Side-chain replacements in a minibinder against a bacterial YdhG-like domain-containing protein

Target sequence: MSLTTVDQYLETCPQERLPILNQVRQTIKEALPDAEECIKYGIPTYYQQQNLVHFSNAKTHLGFYPTPEGIIHFAKQFSPYKTSKGAVQFPFNQEIPYDLIREVSLWRLTEVKKGL

Starting binder sequence: MSDASKEEAAAVLERFLDRVAEKVADEDLSDEERENRYMQAMFELAQEAADEDDPDDLLARLFKEADGDPVMAFEVYFDLDRDEVFAALRERAQ

Predicted starting complex, target first:
Amino acid sequence: MSLTTVDQYLETCPQERLPILNQVRQTIKEALPDAEECIKYGIPTYYQQQNLVHFSNAKTHLGFYPTPEGIIHFAKQFSPYKTSKGAVQFPFNQEIPYDLIREVSLWRLTEVKKGL
Amino acid sequence: MSDASKEEAAAVLERFLDRVAEKVADEDLSDEERENRYMQAMFELAQEAADEDDPDDLLARLFKEADGDPVMAFEVYFDLDRDEVFAALRERAQ
């Protein structure tokens, strides 16, 4: 079964997870009103000239993928969370940091526009 | 990560990628559909490995530490990003 839209992706997620995932989706869409919402690498992706951010539903955390540059730039704000070169984990047993997700999303767009 | 640990992780990576390729095998997919299916399979297999309580299985231990997140595991333990992983999977499909 091939997923091609974020709506289809969310249909595969547990129903109890949808309020959080829909809030994440809405937060990113508000920050990035002109970005294309699509599926890339099997997960929700926001694209405007380049991939800006992605997210995923894992069993116990929200995966957030702001690019390696985003991980470096926001290292201090991501310090409470587990991170890697290009990923950060937001545990579902804590409040999801929607304001941080918004801020990172906006920053990604600004950086991509500067590279033009 | 030490060089010896990287060699152990590389062997585990090869076995994991074989499982991913097998799970998507026999599907007639475009390149983009295949990448989506590979990532979906990786999330499923990584979560299954994390759920296994098998202390003798290095793969299970690594994914348990990554909380079932294959992207995190690849970057922390294997020093690979998603594009490198997909390139390795495409080679296996040939």
């Amino acid at each position: 079964m091939s997923l091609t839209t974020v709506d289809q992706y969310l249909e595969t997620c547990p129903q109890e997870r949808l309020p959080i995932l829909n809030q994440v989706r809405q937060t990113i869409k508000e920050a990035l009103p002109d970005a294309e919402e699509c599926i890339k690498y099997g997960i929700p992706t926001y694209y405007q000239q380049q991939n800006l951010v992605h997210f995923s539903n894992a069993k116990t955390h929200l995966g957030f993928y702001p690019t390696p540059e985003g991980i470096i730039h926001f290292a201090k704000q991501f310090s409470p969370y587990k991170t890697s070169k290009g990923a950060v984990q937001f545990p579902f047993n804590q409040e999801i940091p929607y304001d941080l997700i918004r801020e990172v999303s906006l920053w990604r767009l600004t950086e991509v526009k500067k590279g033009l | 990560m030490s060089d010896a640990s990287k060699e152990e992780a590389a062997a585990v990576l090869e076995r994991f990628l074989d499982r991913v390729a097998e799970k998507v095998a026999d599907e007639d997919l475009s390149d983009e559909e295949r990448e989506n299916r590979y990532m979906q399979a990786m999330f499923e297999l990584a979560q299954e490995a994390a759920d296994e309580d098998d202390p003798d299985d290095l793969l299970a231990r690594l994914f348990k530490e990554a909380d079932g997140d294959p992207v995190m595991a690849f970057e922390v333990y294997f020093d690979l990003d998603r594009d490198e992983v997909f390139a390795a999977l495409r080679e296996r499909a040939q």

All structures and binding effects described here are computed predictions, not experimental findings.

1. The predicted effect of Gln40→Glu/Met72→Phe/Glu75→Asp/Leu89→Ile on binding is positive, and this design becomes the incumbent. In binder helix 2, Gln40 only grazes target Met1, whereas Glu40 hydrogen-bonds to target Ser2 and lies against Tyr41 and Gly42. In helix 4, Phe72 covers target Lys82–Ser84 and Gln89 as methionine does, but misses Ala87. The shorter Asp75 retains hydrogen bonds to target Ser84 and the Lys85–Gly86 backbone, and now also rests against Lys85. Position 89 makes no lasting contact. No single replacement can be credited.

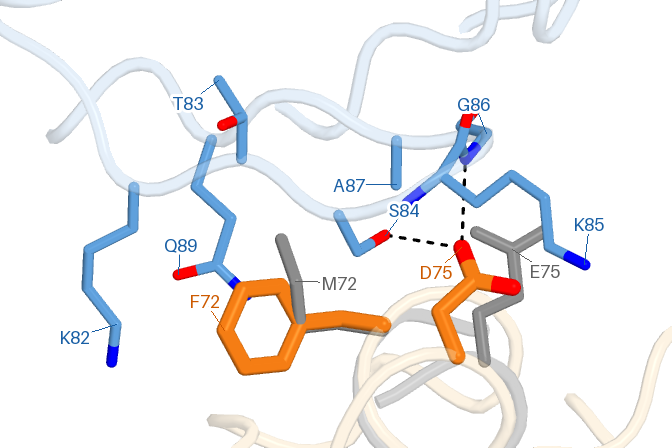
Met72→Phe and Glu75→Asp beside target Lys82–Ala87 and Gln89, with old side chains gray, new ones orange and target residues blue. These views use one predicted model apiece and draw its polar contacts as dashes; the text goes by what most predictions agree on, which may be fewer bonds.

2. For Glu40→Gly/Glu65→Gln/Val76→Ala, the computed result is weaker binding, so the incumbent stays. Glycine, lacking a side chain, gives up the contacts with target Ser2, Tyr41 and Gly42, a plausible source of the loss. Binder Gln65 in helix 3 preserves a backbone hydrogen bond to target Lys82, and position 76 remains marginal to target Ser84.

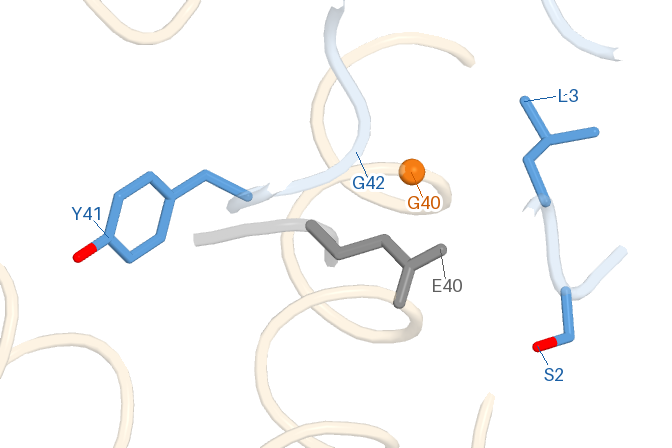
Glu40→Gly with target Ser2, Leu3, Tyr41 and Gly42.

3. Against the incumbent, the Glu44→Gln design wins on predicted affinity and takes its place. Neither side chain at this helix 2 position engages the target steadily, so contacts do not explain the gain. Removing a negative charge from an acidic binder may help indirectly.

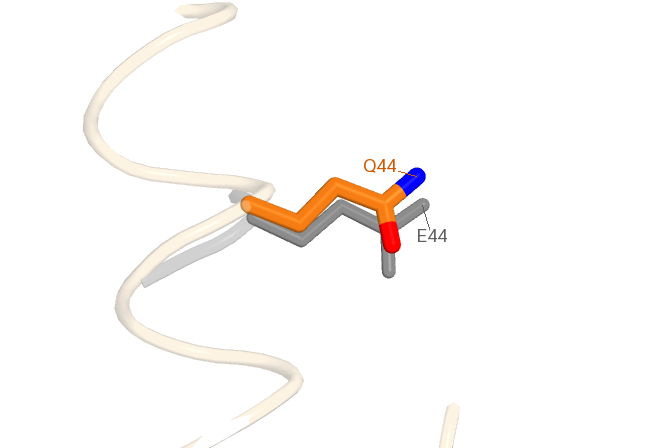
Glu44→Gln, with no target residue near enough to draw.

4. The Phe43→Tyr/Gln47→Trp/Arg82→Ala design is expected to bind far less strongly than the incumbent and is discarded. In binder helix 2, Tyr43 gains a hydrogen bond to the target Tyr41 backbone and stays against Ile43, but leaves Tyr65. Trp47 lies against target Ala58 and Lys59, which glutamine only skims. In helix 5, Ala82 cannot reproduce arginine's hydrogen bond to target Tyr41, and binder Asn36 also loses its bond to that residue's backbone. The new contacts apparently fail to offset those displaced.

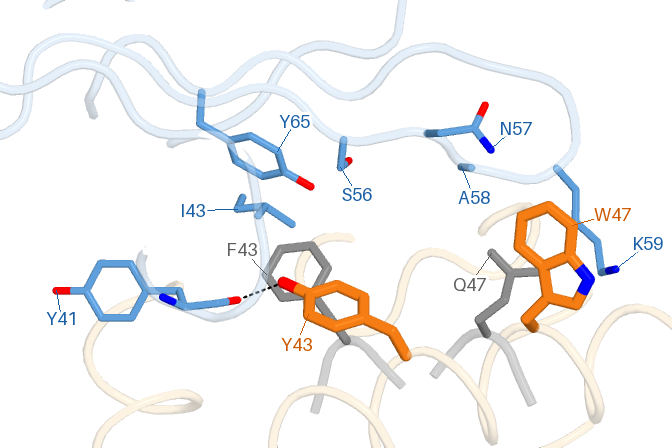
Phe43→Tyr and Gln47→Trp with target Tyr41, Ile43, Ser56–Lys59 and Tyr65.

5. Gln47→Lys likely makes a looser binder than the incumbent and is not retained. Lysine trades slight contact with target Ala58 and Lys59 for a hydrogen bond to the target Asn57 backbone. A positive charge placed near target Lys59 may cost more than that bond returns.

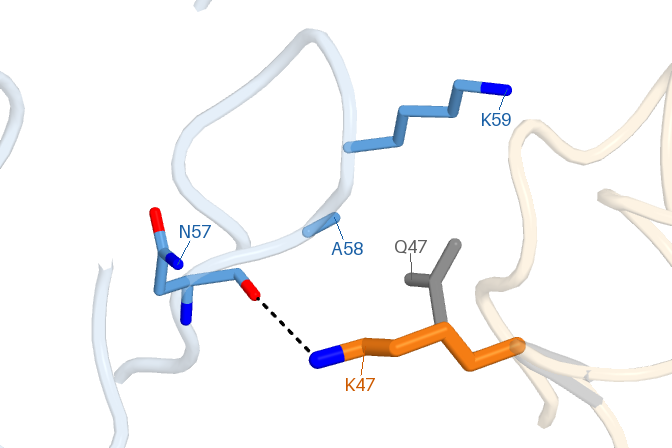
Gln47→Lys with target Asn57, Ala58 and Lys59.

6. Glu40→Leu renders the binder much less sticky toward the target in the prediction, and the incumbent stands. Glutamate hydrogen-bonds to target Ser2 and meets Gly42; with leucine, the binder cannot be placed reliably. This isolated replacement suggests that the site favors a long polar side chain over a branched hydrophobic one.

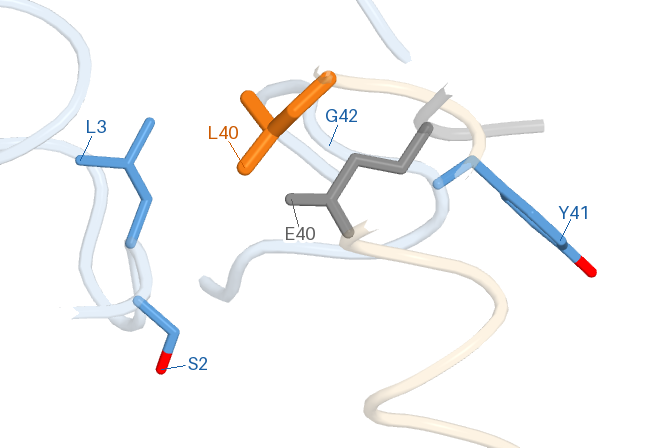
Glu40→Leu with target Ser2, Leu3, Tyr41 and Gly42.

7. The modelled effect of Asn36→Asp/Glu40→Phe/Asp51→Ala is strongly negative, and the design is dropped. No dependable complex emerges. In the incumbent, these helix 2 residues respectively bond to the target Tyr41 backbone, bond to target Ser2 and form a salt bridge with target Lys59. Aspartate lacks asparagine's hydrogen-bond donor, and the other new side chains are nonpolar. Given design 6, Phe40 might alone suffice for the loss.

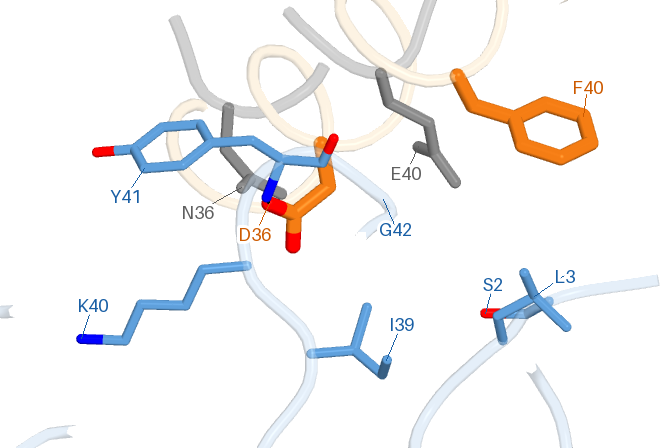
Glu40→Phe and Asn36→Asp with target Ser2, Leu3 and Ile39–Gly42.

8. For Glu65→Asp, computation gives much weaker binding, leaving the incumbent unchanged. The binder's placement becomes uncertain. Glu65 bonds to target Lys82 through its backbone, so a lost side-chain contact is not the explanation. Aspartate is less favorable in helices and may disturb the end of helix 3.

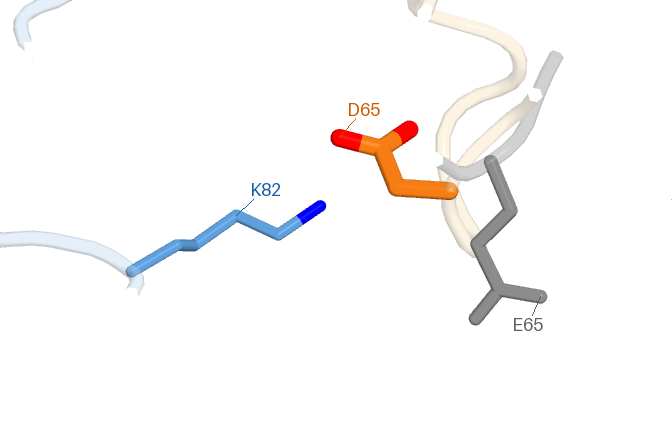
Glu65→Asp near target Lys82, with the variant superposed on the earlier design's pose.

9. Against the incumbent, Ala4→Leu/Glu40→Gln/Ala66→Thr/Arg82→Met loses on predicted affinity and is set aside. Gln40 meets target Leu3 instead of Ser2 and Gly42. Thr66, in helix 3, loses alanine's backbone bond to target Gln89, and Met82 touches target Tyr41 without hydrogen bonding. Position 4 stays outside the interface. Binder Phe43 also leaves target Ile43 and Tyr65, suggesting a shifted, poorer fit.

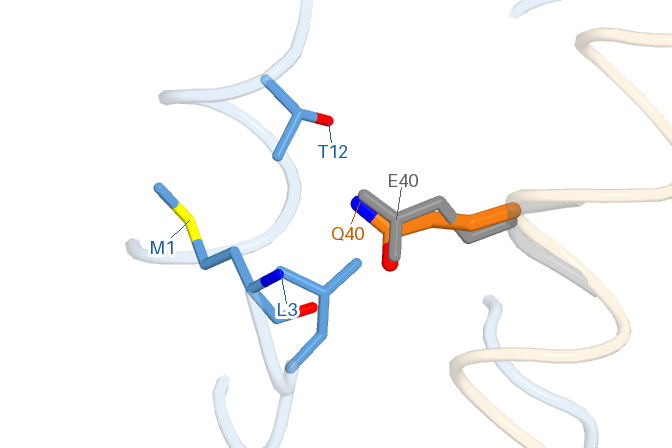
Glu40→Gln with target Met1, Leu3 and Thr12, the old binder superposed on the new pose.

10. The Asn36→Tyr/Asp67→Gln/Asp75→Pro design appears, by prediction, to bind far less strongly, and the incumbent remains. No reliable arrangement is found. The replacements alter Asn36 beside target Tyr41, the loop aspartate bonded to target Thr60 and His61, and the aspartate bonded to target Ser84–Gly86. Proline may also distort helix 4. Their effects cannot be separated.

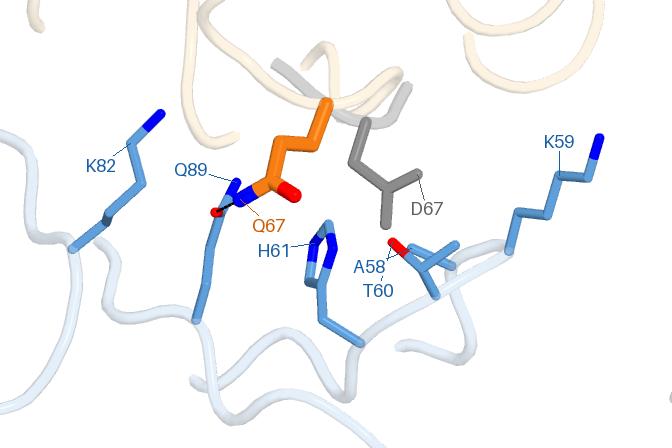
Asp67→Gln with target Ala58–His61, Lys82 and Gln89.

11. Asp67→Gly likely gives a much looser binder and is rejected. In the incumbent, Asp67 hydrogen-bonds to both the side chains and the backbone of target Thr60 and His61. Glycine removes the carboxylate and frees the binder loop, and the modelled complex becomes unreliable. Together with design 10, this suggests that a short, acidic acceptor anchors the loop.

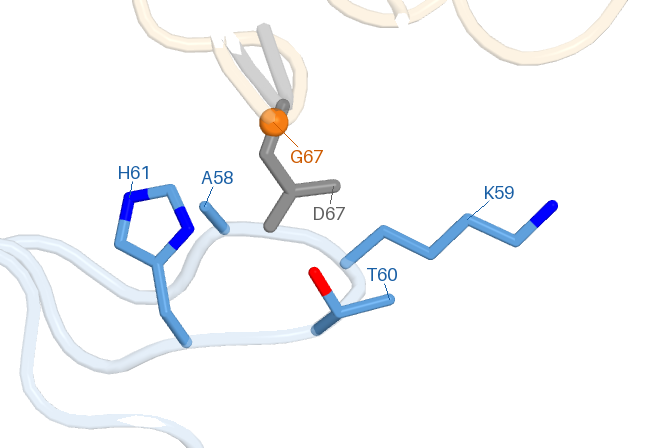
Asp67→Gly with target Ala58, Lys59, Thr60 and His61.

12. Ala66→Thr/Phe72→Met/Arg82→Met leaves the binder predicted to be about as sticky as the incumbent, which is kept. Here Thr66 preserves the backbone bond to target Gln89. Met72 covers the same target patch as phenylalanine, plus Ala87, while Met82 exchanges the hydrogen bond to target Tyr41 for nonpolar contact with Tyr41 and His54. These positions seem to allow some latitude, although opposing effects could cancel.

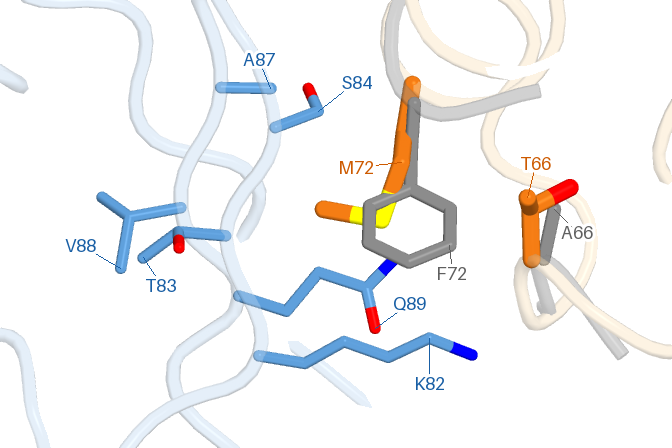
Phe72→Met and Ala66→Thr with target Lys82–Ser84 and Ala87–Gln89.

13. The computed effect of Glu22→Ala/Gln44→Glu/Arg82→Met is negative, and the design is not adopted. Binder positions 22 and 44 make no lasting target contact, while Met82 again rests against target Tyr41. Binder Asn36 moves its backbone-directed bonding from target Tyr41 to Leu3 and Gly42. Since Met82 is tolerated in design 12, undoing the replacement from design 3 is a plausible cause.

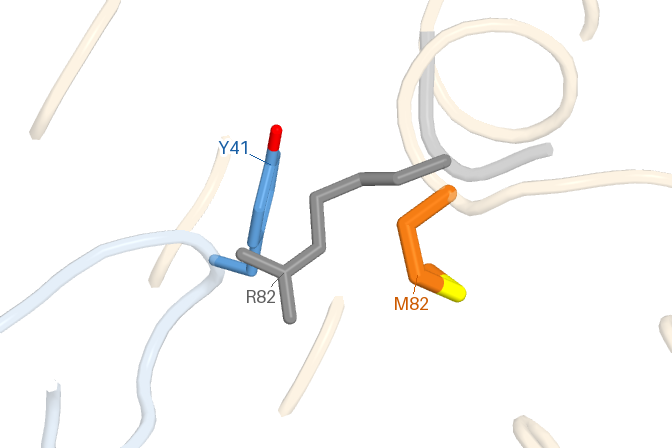
Arg82→Met with target Tyr41, the old binder superposed on the new pose.

14. For Leu45→Val/Phe74→Lys/Phe86→Leu, the computed result is tighter binding, and this design becomes the incumbent. These positions, in binder helices 2, 4 and 5, have no steady target contact before or after, and binder Phe72 loses touch with target Gln89. Contacts do not account for the gain; altered packing within the binder is one possibility.

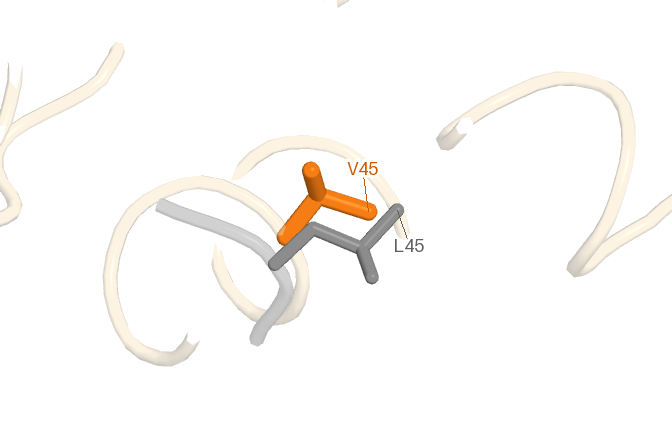
Leu45→Val, with no target residue within drawing range.

15. Against the new incumbent, Met39→Arg/Glu40→Asp/Arg82→Lys loses heavily on predicted affinity and is discarded. In helix 2, Arg39 still meets target Tyr41, but puts a charge where methionine offers a nonpolar surface. The shorter Asp40 keeps target Gly42 but no longer reaches Tyr41, and Lys82 loses arginine's hydrogen bond to it. A poorer fit around this tyrosine probably contributes.

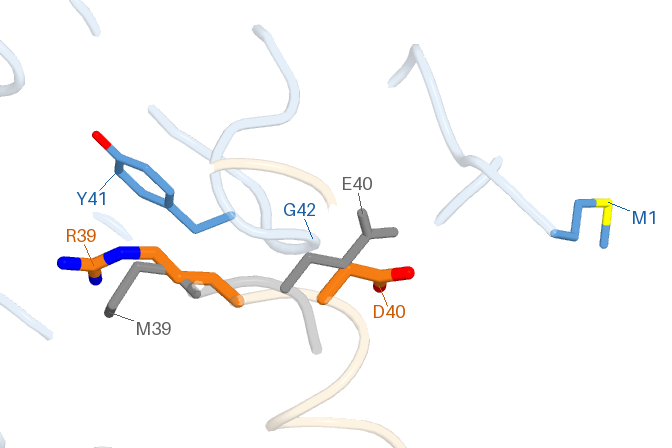
Glu40→Asp and Met39→Arg with target Met1, Tyr41 and Gly42.

16. The Glu65→Asn/Ala66→Ile/Arg82→Lys design is expected to bind far less strongly, and the incumbent holds. No trustworthy complex is obtained. Binder Glu65 and Ala66 bond through their backbones to target Lys82 and Gln89, and Arg82 bonds to target Tyr41. Asparagine, like aspartate in design 8, may unsettle helix 3, though the other replacements could share responsibility.

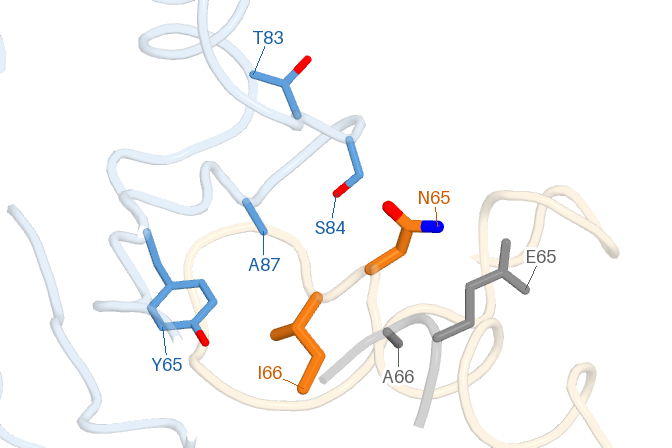
Ala66→Ile and Glu65→Asn with target Tyr65, Thr83, Ser84 and Ala87, the variant superposed on the earlier design's pose.

The best design overall is design 14, which also carries the replacements of designs 1 and 3. Its interface is modelled with confidence, and its predicted binding is far better than that of the starting binder.

Final binder sequence: MSDASKEEAAAVLERFLDRVAEKVADEDLSDEERENRYMEAMFQVAQEAADEDDPDDLLARLFKEADGDPVFAKDVYFDLDRDEVLAAIRERAQ

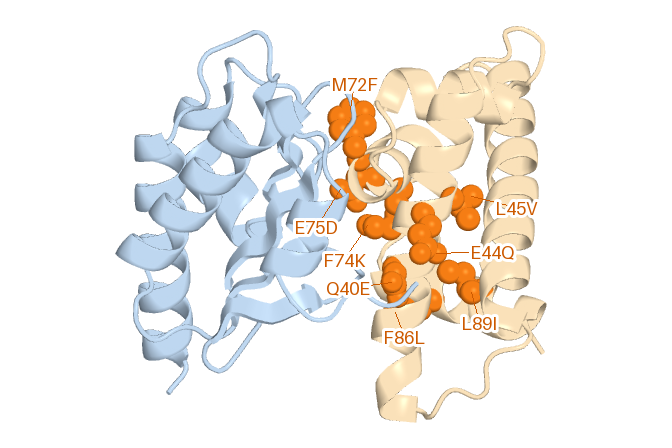
The whole final complex, with the target pale blue, the binder pale orange and side chains differing from the start as orange spheres.

The predictions favor a binder that surrounds target Tyr41 and Gly42, with hydrogen bonds from Glu35, Asn36 and Arg82 and close contact from Met39 and Glu40. Binder Phe43 supplies a nonpolar ring against target Ile43 and Tyr65, with Asp69 and Val71 also meeting Tyr65. Target Thr60 and His61 call for a short carboxylate at binder position 67. Target Lys82–Gly86 suits a large hydrophobic side chain at 72, phenylalanine or methionine, and an acidic acceptor at 75. Binder Glu65 and Ala66 present their backbones to target Lys82 and Gln89, and glutamine is preferred to glutamate at 44, outside the interface.

Single replacements argue against Leu40, Lys47, Asp65 and Gly67 in the binder. Grouped replacements caution, less directly, against other departures from Glu40, Asn36 and Asp67, against proline at 75, and against alanine or lysine at 82.